# Fitting a nanobody to the thioesterase THEM4

A protein surface rich in charged and polar groups poses a chemical problem: a binder that covers those groups displaces their water and must offer something in return. The site considered here, on the acyl-coenzyme A thioesterase THEM4 from Bacteria division WOR-3, combined acidic and basic side chains with exposed loop backbone and some nonpolar surface. The binder was a nanobody of 121 residues.

Target sequence: MPVKNSGNCFACGPNNEHGLRLDIRPNTEGVEFVFTPPARFQGWDGIVHGGIVSTLLDELIAWACSDRGFEAVTGELVVRFRKPLPVGRPVRGIGRIVREKGRLLVGESRLLDEAGETIAEAGGKMMKA

Starting nanobody: QVQLVESGGGLVQAGDSLRLSCAASGLTFSYYRMGWFRQAPGREREFVASISWRGATSYGTDSVKGRFAISRDNAKNTMYLQMNSLKPEDTAVYYCAAGRTRSGSGNYRYWGQGTQVTVSS

Predicted structure:
């Protein structure tokens, strides 16, 4: 099924004034960003909502697919939350594709704190559109 | 300050080849997906091809995929479109585009002025 992107993606869309507007860049094995989540993305006070953490992890894998030349939709995302992500602190996200078979792309993503320790991580099964 | 300047268009005969170039300035070229679009008179702008910052390619139709090849040279801040086996229906203004986008076919922020390609039968 064909997909479209008009710049209104919640995660990376420049035209979504209420979105995250992530600045995704290439790295050696895939893609990355640095993002400082504002307080409006909190769940419990001072802590980024787990859904936002999941959005960050999913977007990294989606961009890794795009880096491989594929527009893909998430079929499965498995998130493991290791520790809370504080609002107002920079987080580094990294994402890559680790396997490609037919229409399936398997990706991995992680969020790292300022000390380089894992905040959360995900594995994703992405289907080429 | 971002500028994309296309070149290489012209009038050719069916079956000929052309290579289009897009010179980019005012941006960190290696961070951008680059794309080619075309627009014939009275028609909507059509996606032709895109190339990710790492060189992964995407093409708009099967007809284009077999005849056109997109490439980039990040050291020269330049993207190319090699067009082989040209047909009269390839006649259009061809536009270079640059964007920070997951989609090969959409959401490009910067656009060139276009270069005319005319293919005679």
């Amino acid at each position: 099924m064909p997909v479209k992107n008009s710049g209104n993606c919640f995660a990376c869309g420049p035209n979504n004034e209420h979105g995250l507007r992530l600045d995704i860049r290439p790295n050696t094995e895939g893609v990355e960003f640095v993002f400082t989540p504002p307080a409006r993305f909190q769940g419990w006070d001072g802590i980024v909502h787990g859904g936002i953490v999941s959005t960050l992890l999913d977007e990294l894998i989606a961009w890794a697919c795009s880096d491989r030349g594929f527009e893909a939709v998430t079929g499965e995302l498995v998130v493991r939350f290791r520790k809370p992500l504080p609002v107002g602190r920079p987080v580094r996200g990294i994402g890559r594709i680790v396997r490609e078979k037919g229409r399936l792309l398997v990706g991995e993503s992680r969020l790292l704190d300022e000390a380089g320790e894992t905040i959360a991580e995900a594995g994703g099964k992405m289907m080429k559109a | 300050q971002v500028q994309l300047v296309e070149s290489g268009g012209g009038l050719v005969q069916a079956g000929d080849s052309l290579r289009l170039s897009c010179a980019a300035s005012g941006l960190t070229f290696s961070y951008y997906r680059m794309g080619w679009f075309r627009q014939a008179p009275g028609r909507e702008r059509e996606f032709v091809a895109s190339i990710s910052w790492r060189g992964a390619t995407s093409y708009g139709t099967d007809s284009v995929k077999g005849r056109f090849a997109i490439s980039r040279d990040n050291a020269k801040n330049t993207m190319y479109l090699q067009m082989n086996s040209l047909k009269p229906e390839d006649t259009a203004v061809y536009y270079c585009a640059a964007g920070r986008t997951r989609s090969g076919s959409g959401n490009y922020r910067y656009w060139g002025q276009g270069t005319q390609v005319t293919v005679s039968s």

Positions are numbered sequentially along each chain, without an antibody numbering scheme. Every structure was predicted and every binding outcome inferred from those predictions, with nothing measured.

In the starting model, all three binding loops reached the target. In CDR1, Y31 rested against target R25 and P26, and R33 hydrogen-bonded to target S66. In CDR2, W53 lay among target I24, R25, P26, V31, W63 and D67, while R54 formed a salt bridge with target D67. In CDR3, R100 and R102 paired with target D23 and E59, respectively. Each variant was made from the running best and compared with it.

## S to Q at position 105 and N to W at position 107

Incorporating S to Q at position 105 and N to W at position 107 was predicted to boost affinity greatly. Binder N107 had lain against target S6 and G7. W107 kept those contacts and extended to target P14 and N15, while Q105 grazed target N5 and E71 where serine had found no steady partner.

A broad indole ring suits the surfaces offered by glycine and proline, which may explain the gain, although neither swap was tested alone. Both were carried forward.

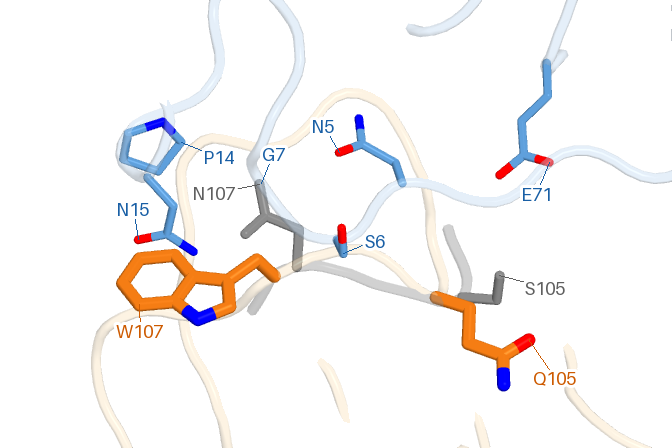
N to W at position 107 and S to Q at position 105, with old side chains gray, new ones orange, and target N5, S6, G7, P14, N15 and E71 blue. The close-ups each come from a single predicted structure, whose polar contacts are dashed; the text goes by what most predictions agree on, which may be fewer bonds.

## S to F at position 103

The binder with S to F at position 103 was expected to bind far less avidly than the running best. Binder S103 had hydrogen-bonded to target E71, whereas phenylalanine lay against target V3, N5 and E71. A phenyl ring cannot replace a hydroxyl as the partner of a carboxylate, but that exchange alone did not establish why the loss was so large in this design. The swap was set aside.

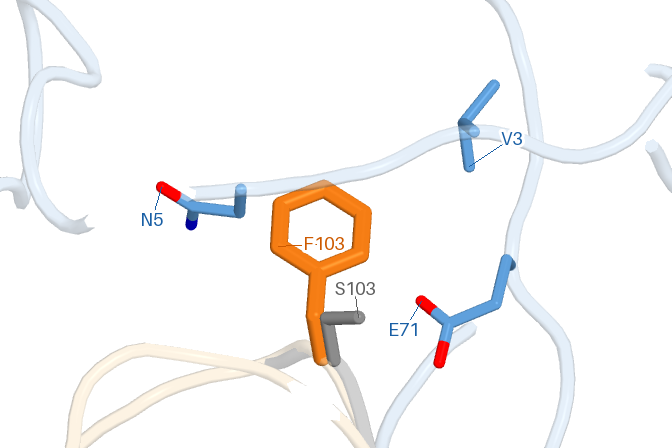
S to F at position 103, beside target V3, N5 and E71.

## A to F at position 56

A to F at position 56 was expected to strengthen the complex. Binder A56 had only skimmed target S66 through G69, but F56 settled against target R68 and G69 at the end of a helix. An aromatic face can lie along an arginine side chain and approach glycine backbone closely, so the ring probably covered surface that a methyl group could hardly reach. This variant became the running best.

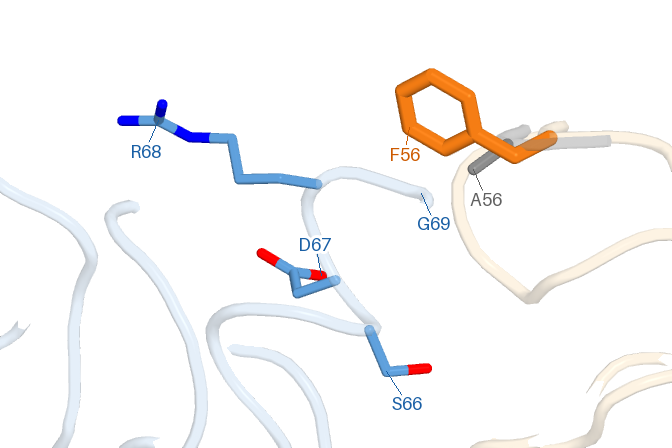
A to F at position 56, beside target S66, D67, R68 and G69.

## W to F at position 53 and G to S at position 104

The takeaway for W to F at position 53 with G to S at position 104 was that predicted binding deteriorated. Binder F53 retained most of the tryptophan's neighbours but lost the contact with target I24 and the hydrogen bond to target D67. Binder S104 kept the backbone hydrogen bond to target E71 and added another, and binder F56 gained contact with target D67.

Phenylalanine is smaller than tryptophan and lacks its ring NH, a plausible source of the loss, though a cost from serine could not be excluded. Neither swap was kept.

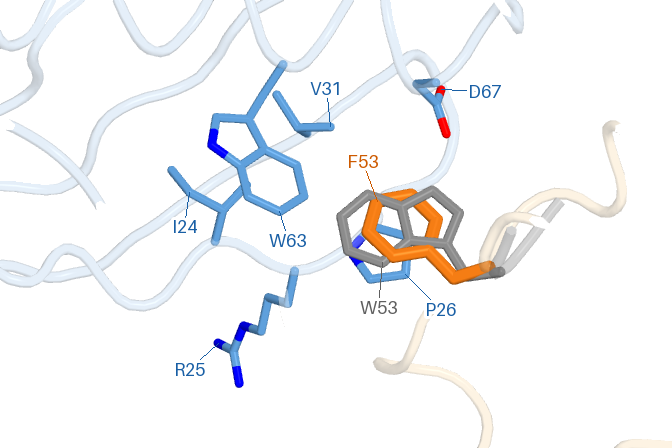
W to F at position 53, among target I24, R25, P26, V31, W63 and D67.

## Y to E at position 31 and S to F at position 103

Combining Y to E at position 31 with S to F at position 103 was predicted to leave the binder much less able to bind. In the running best, Y31 had leaned on target R25 and P26, and S103 had hydrogen-bonded to target E71. The variant could not be placed reliably on the target, so there were no new contacts from which to assign a cause. The running best was unchanged.

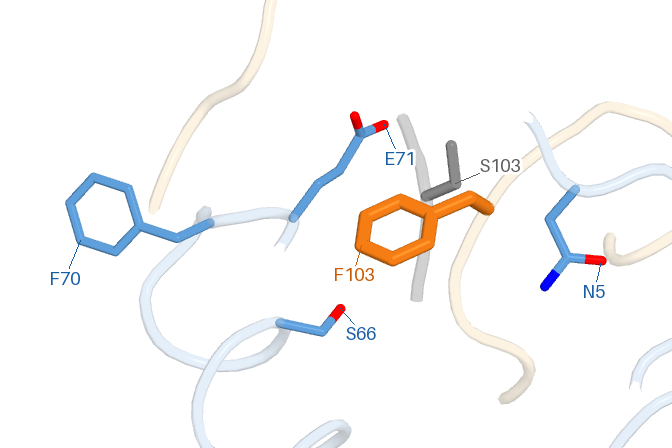
S to F at position 103, with target N5, S66, F70 and E71.

## Y to E at position 31

Relative to the running best, Y to E at position 31 alone gave a roughly equivalent binder in the prediction. Binder E31 stayed against target P26 and formed a salt bridge with target R25. Elsewhere, binder W53 lost contact with target V31. Binder R100 and S103 lost their hydrogen bonds to target I24 and E71, and rested against target R25 and E71, respectively.

The new charge pair may have been offset by these losses, and exposed salt bridges often gain little because water already solvates both partners. Tyrosine was retained.

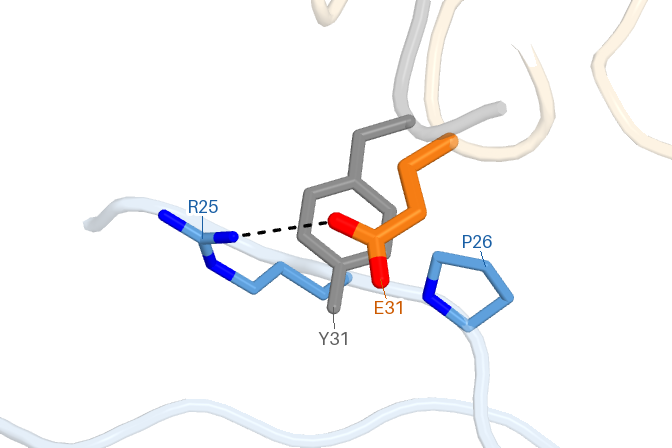
Y to E at position 31, beside target R25 and P26.

## Y to E at position 31 and G to A at position 104

Incorporating Y to E at position 31 and G to A at position 104 left computed affinity about the same. This time binder E31 lay against target R25 and P26 without a salt bridge. Binder A104 merely brushed target E71, to which glycine had made a backbone hydrogen bond. Binder W53 again lost target V31, and binder R100 its bond to the backbone of target I24.

These particular contacts therefore seemed dispensable in this setting. Neither swap was carried forward.

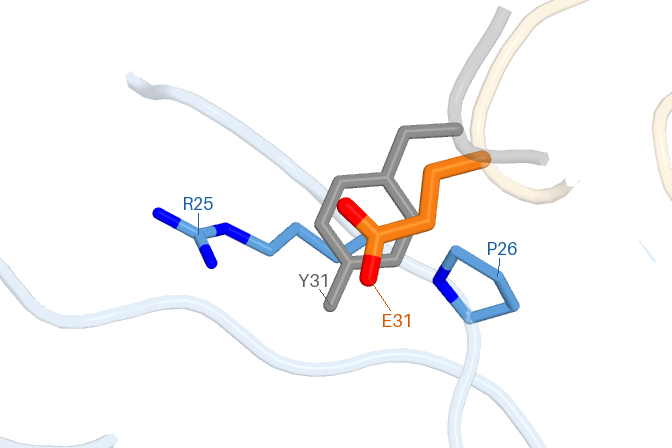
Y to E at position 31, with target R25 and P26.

## R to W at position 100 and R to V at position 102

The binder with R to W at position 100 and R to V at position 102 was expected to bind far less avidly than the running best. Binder R100 had paired with target D23 and hydrogen-bonded to the backbone of target I24, despite the like charge of target R25 nearby. Binder R102 had paired with target E59, lain along target A62 and W63, and made a backbone hydrogen bond to target S66.

No dependable arrangement emerged for the variant. Removing the positive partners of two target acids was a likely cause, though the share of each swap remained unknown. Both arginines stayed.

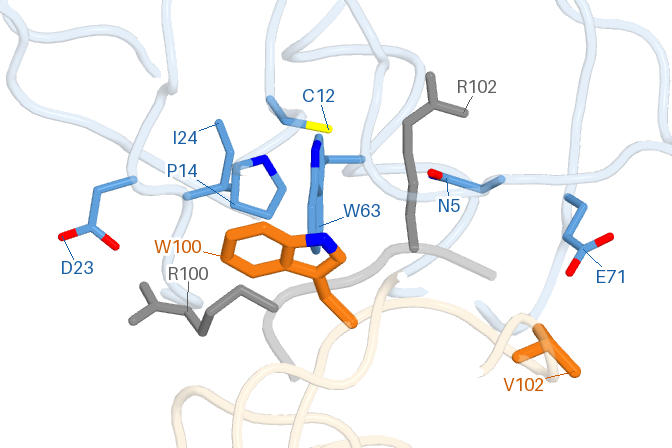
R to V at position 102 and R to W at position 100, laid onto the earlier design's pose near target N5, C12, P14, D23, I24, W63 and E71.

## S to F at position 103, with F56 present

S to F at position 103, now in the design carrying F56, was expected to leave the strength of the complex about unchanged. The hydrogen bond from binder S103 to target E71 gave way to ring contacts with target N5 and E71, and binder F56 gained contact with target D67.

The same swap had been very costly earlier, so loss of the serine's bond could not be a fixed penalty. The contacts did not clearly explain the difference. The swap was not adopted.

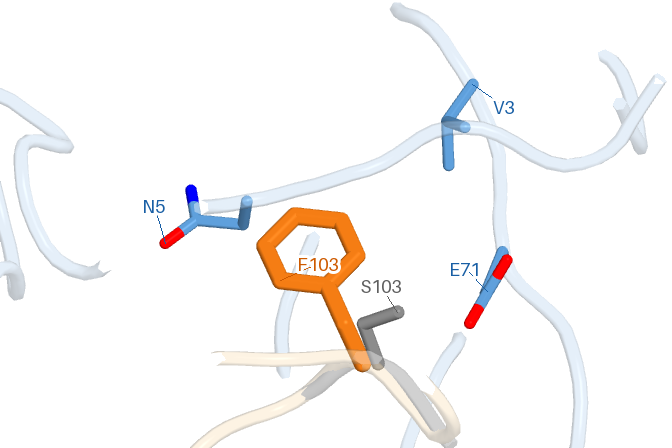
S to F at position 103, near target V3, N5 and E71.

## Y to H at position 31 and R to S at position 102

For Y to H at position 31 with R to S at position 102, the takeaway was a sharp deterioration in predicted binding. Binder Y31 had covered target R25 and P26, and binder R102 had stretched past target A62 and W63 to E59. The variant's position on the target was too uncertain to describe.

Serine has neither the reach nor the charge of arginine. Since position 31 had tolerated glutamate, suspicion fell mainly on position 102, although histidine was not tested alone. Both swaps were dropped.

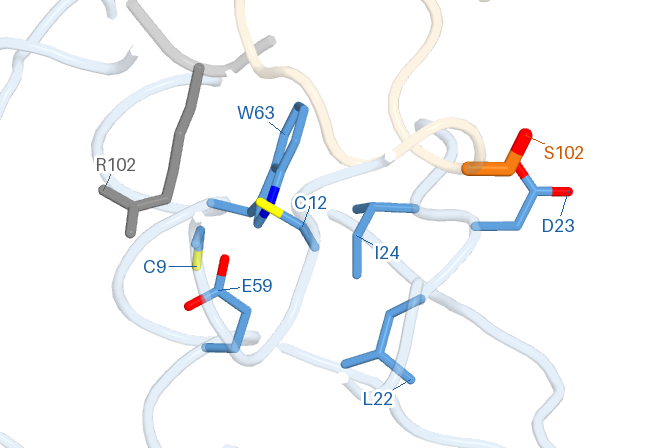
R to S at position 102, laid onto the earlier design's pose near target C9, C12, L22, D23, I24, E59 and W63.

## Y to I at position 31 and R to S at position 102

The variant with Y to I at position 31 and R to S at position 102 was predicted to be much less able to bind. Again no trustworthy complex showed what replaced the tyrosine's contacts with target R25 and P26 or the arginine's salt bridge with target E59.

Every variant lacking binder R102 had now fared very poorly, whatever the accompanying swap. That pattern suggested an anchoring role without isolating it. The running best stood.

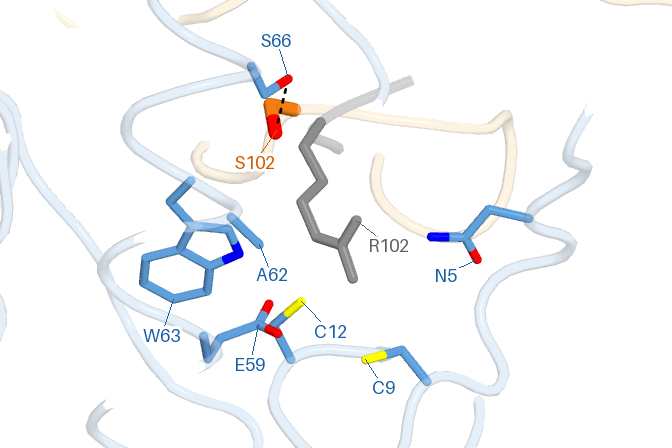
R to S at position 102, with target N5, C9, C12, E59, A62, W63 and S66.

## R to P at position 54 and F to H at position 56

Relative to the running best, R to P at position 54 with F to H at position 56 made a far poorer predicted binder. Binder R54 had paired with target D67 and hydrogen-bonded to the backbone of target N27 and G30, while binder F56 had covered target R68 and G69.

The variant had no reliable placement. Proline cannot supply arginine's bonds and restricts the loop backbone, and histidine is more polar than phenylalanine, so either could have contributed. Neither was kept.

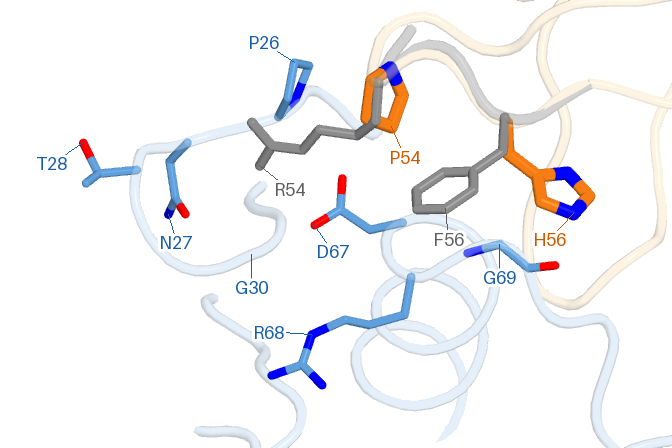
R to P at position 54 and F to H at position 56, laid onto the earlier design's pose near target N27, G30, D67, R68 and G69.

## S to F at position 103 and G to A at position 104

Incorporating S to F at position 103 and G to A at position 104 was predicted to boost affinity. Binder F103 gave up the serine's bond to target E71 and rested on target N5. Binder A104 preserved the backbone hydrogen bond to target E71, and binder Q105 gained a backbone-to-backbone hydrogen bond with target N5.

F103 alone had been neutral in this design, as had A104 alongside binder E31, so the benefit appeared to depend on the pairing. Alanine is less flexible than glycine and may have favored a loop shape that suited the ring. Both swaps entered the running best.

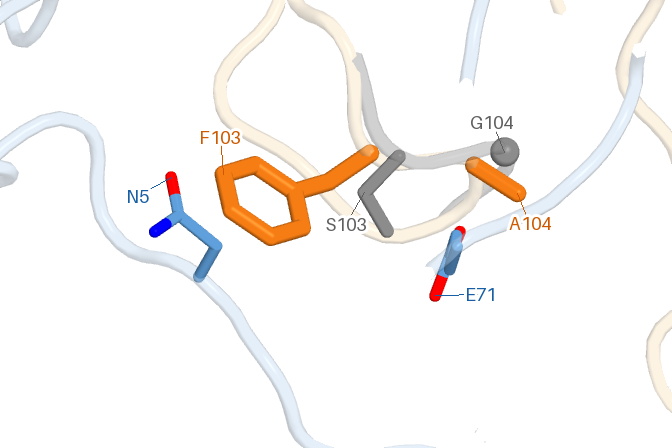
S to F at position 103 and G to A at position 104, beside target N5 and E71.

## Y to F at position 31 and R to Y at position 33

The binder with Y to F at position 31 and R to Y at position 33 was expected to bind far less avidly than the running best. Binder F31 kept the contacts with target R25 and P26, but Y33 only grazed target S66, to which arginine had hydrogen-bonded. Binder R102 gained contact with target S66 and lost its salt bridge with target E59.

The contacts pointed toward position 33, perhaps acting through R102, although the swaps were not separated. Both were discarded.

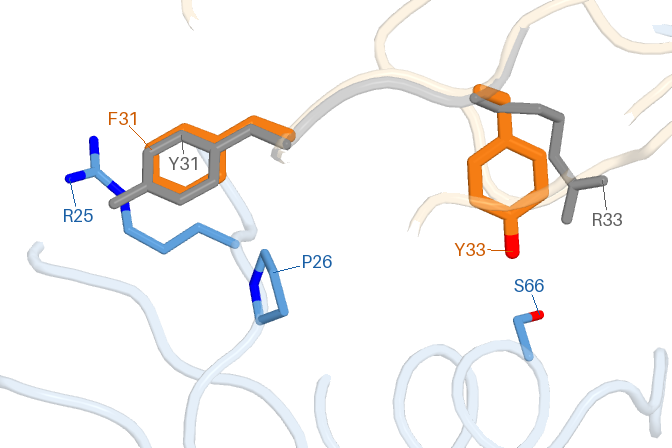
Y to F at position 31 and R to Y at position 33, with target R25, P26 and S66.

## S to G at position 30 and G to L at position 106

S to G at position 30 with G to L at position 106 was expected to weaken the complex greatly. Binder position 30 scarcely reached target P26 before or after. Binder L106 pressed against target N5, which glycine had only brushed, and binder W107 gained contacts with target N5 and C12. However, binder F103 lost its contact with target N5, and binder Q105 and W107 lost their backbone hydrogen bonds to it.

Leucine may have crowded the loop out of its backbone pairing, though added flexibility at position 30 could also have mattered. Neither swap was retained.

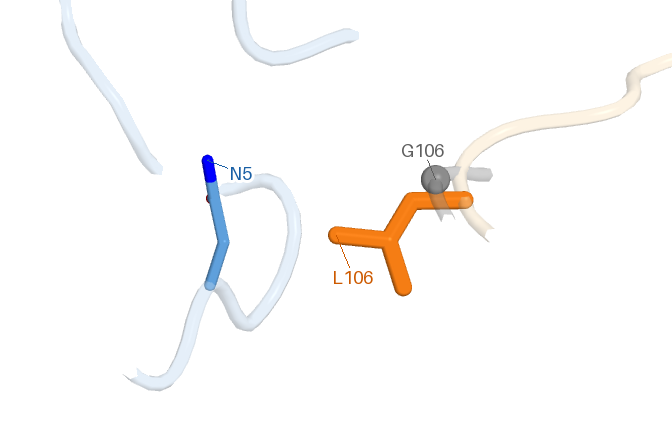
G to L at position 106, beside target N5.

## The final design and what the target favors

The best design overall carried A to F at position 56, S to F at position 103, G to A at position 104, S to Q at position 105 and N to W at position 107. Its interface was modelled with confidence, and its predicted binding was far better than that of the start.

Final nanobody: QVQLVESGGGLVQAGDSLRLSCAASGLTFSYYRMGWFRQAPGREREFVASISWRGFTSYGTDSVKGRFAISRDNAKNTMYLQMNSLKPEDTAVYYCAAGRTRFAQGWYRYWGQGTQVTVSS

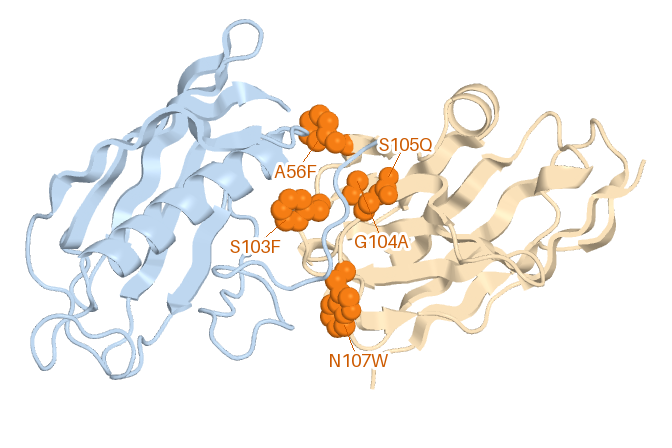
The whole final complex, with the target pale blue, the binder pale orange, and side chains that differ from the start as orange spheres.

The predictions favored long, positive side chains facing the target's acids: binder R54, R100 and R102 opposite target D67, D23 and E59, respectively, with binder R33 bonding to target S66. Around these they favored aromatic surface. Binder W53 combined nonpolar contact with a hydrogen bond to target D67, F56 covered target R68 and G69, and W107 spanned target S6, G7, P14 and N15.

In CDR3, the models preferred F103 and A104 together, in a loop whose backbone bonded to target N5 and E71. Binder position 31 accepted glutamate without benefit, but not when F103 was introduced with it, so individually neutral swaps could not be assumed to combine safely. On the evidence of paired swaps, the predictions argued against replacing the interface arginines, shrinking binder W53, or adding bulk at position 106 at the expense of backbone hydrogen bonds.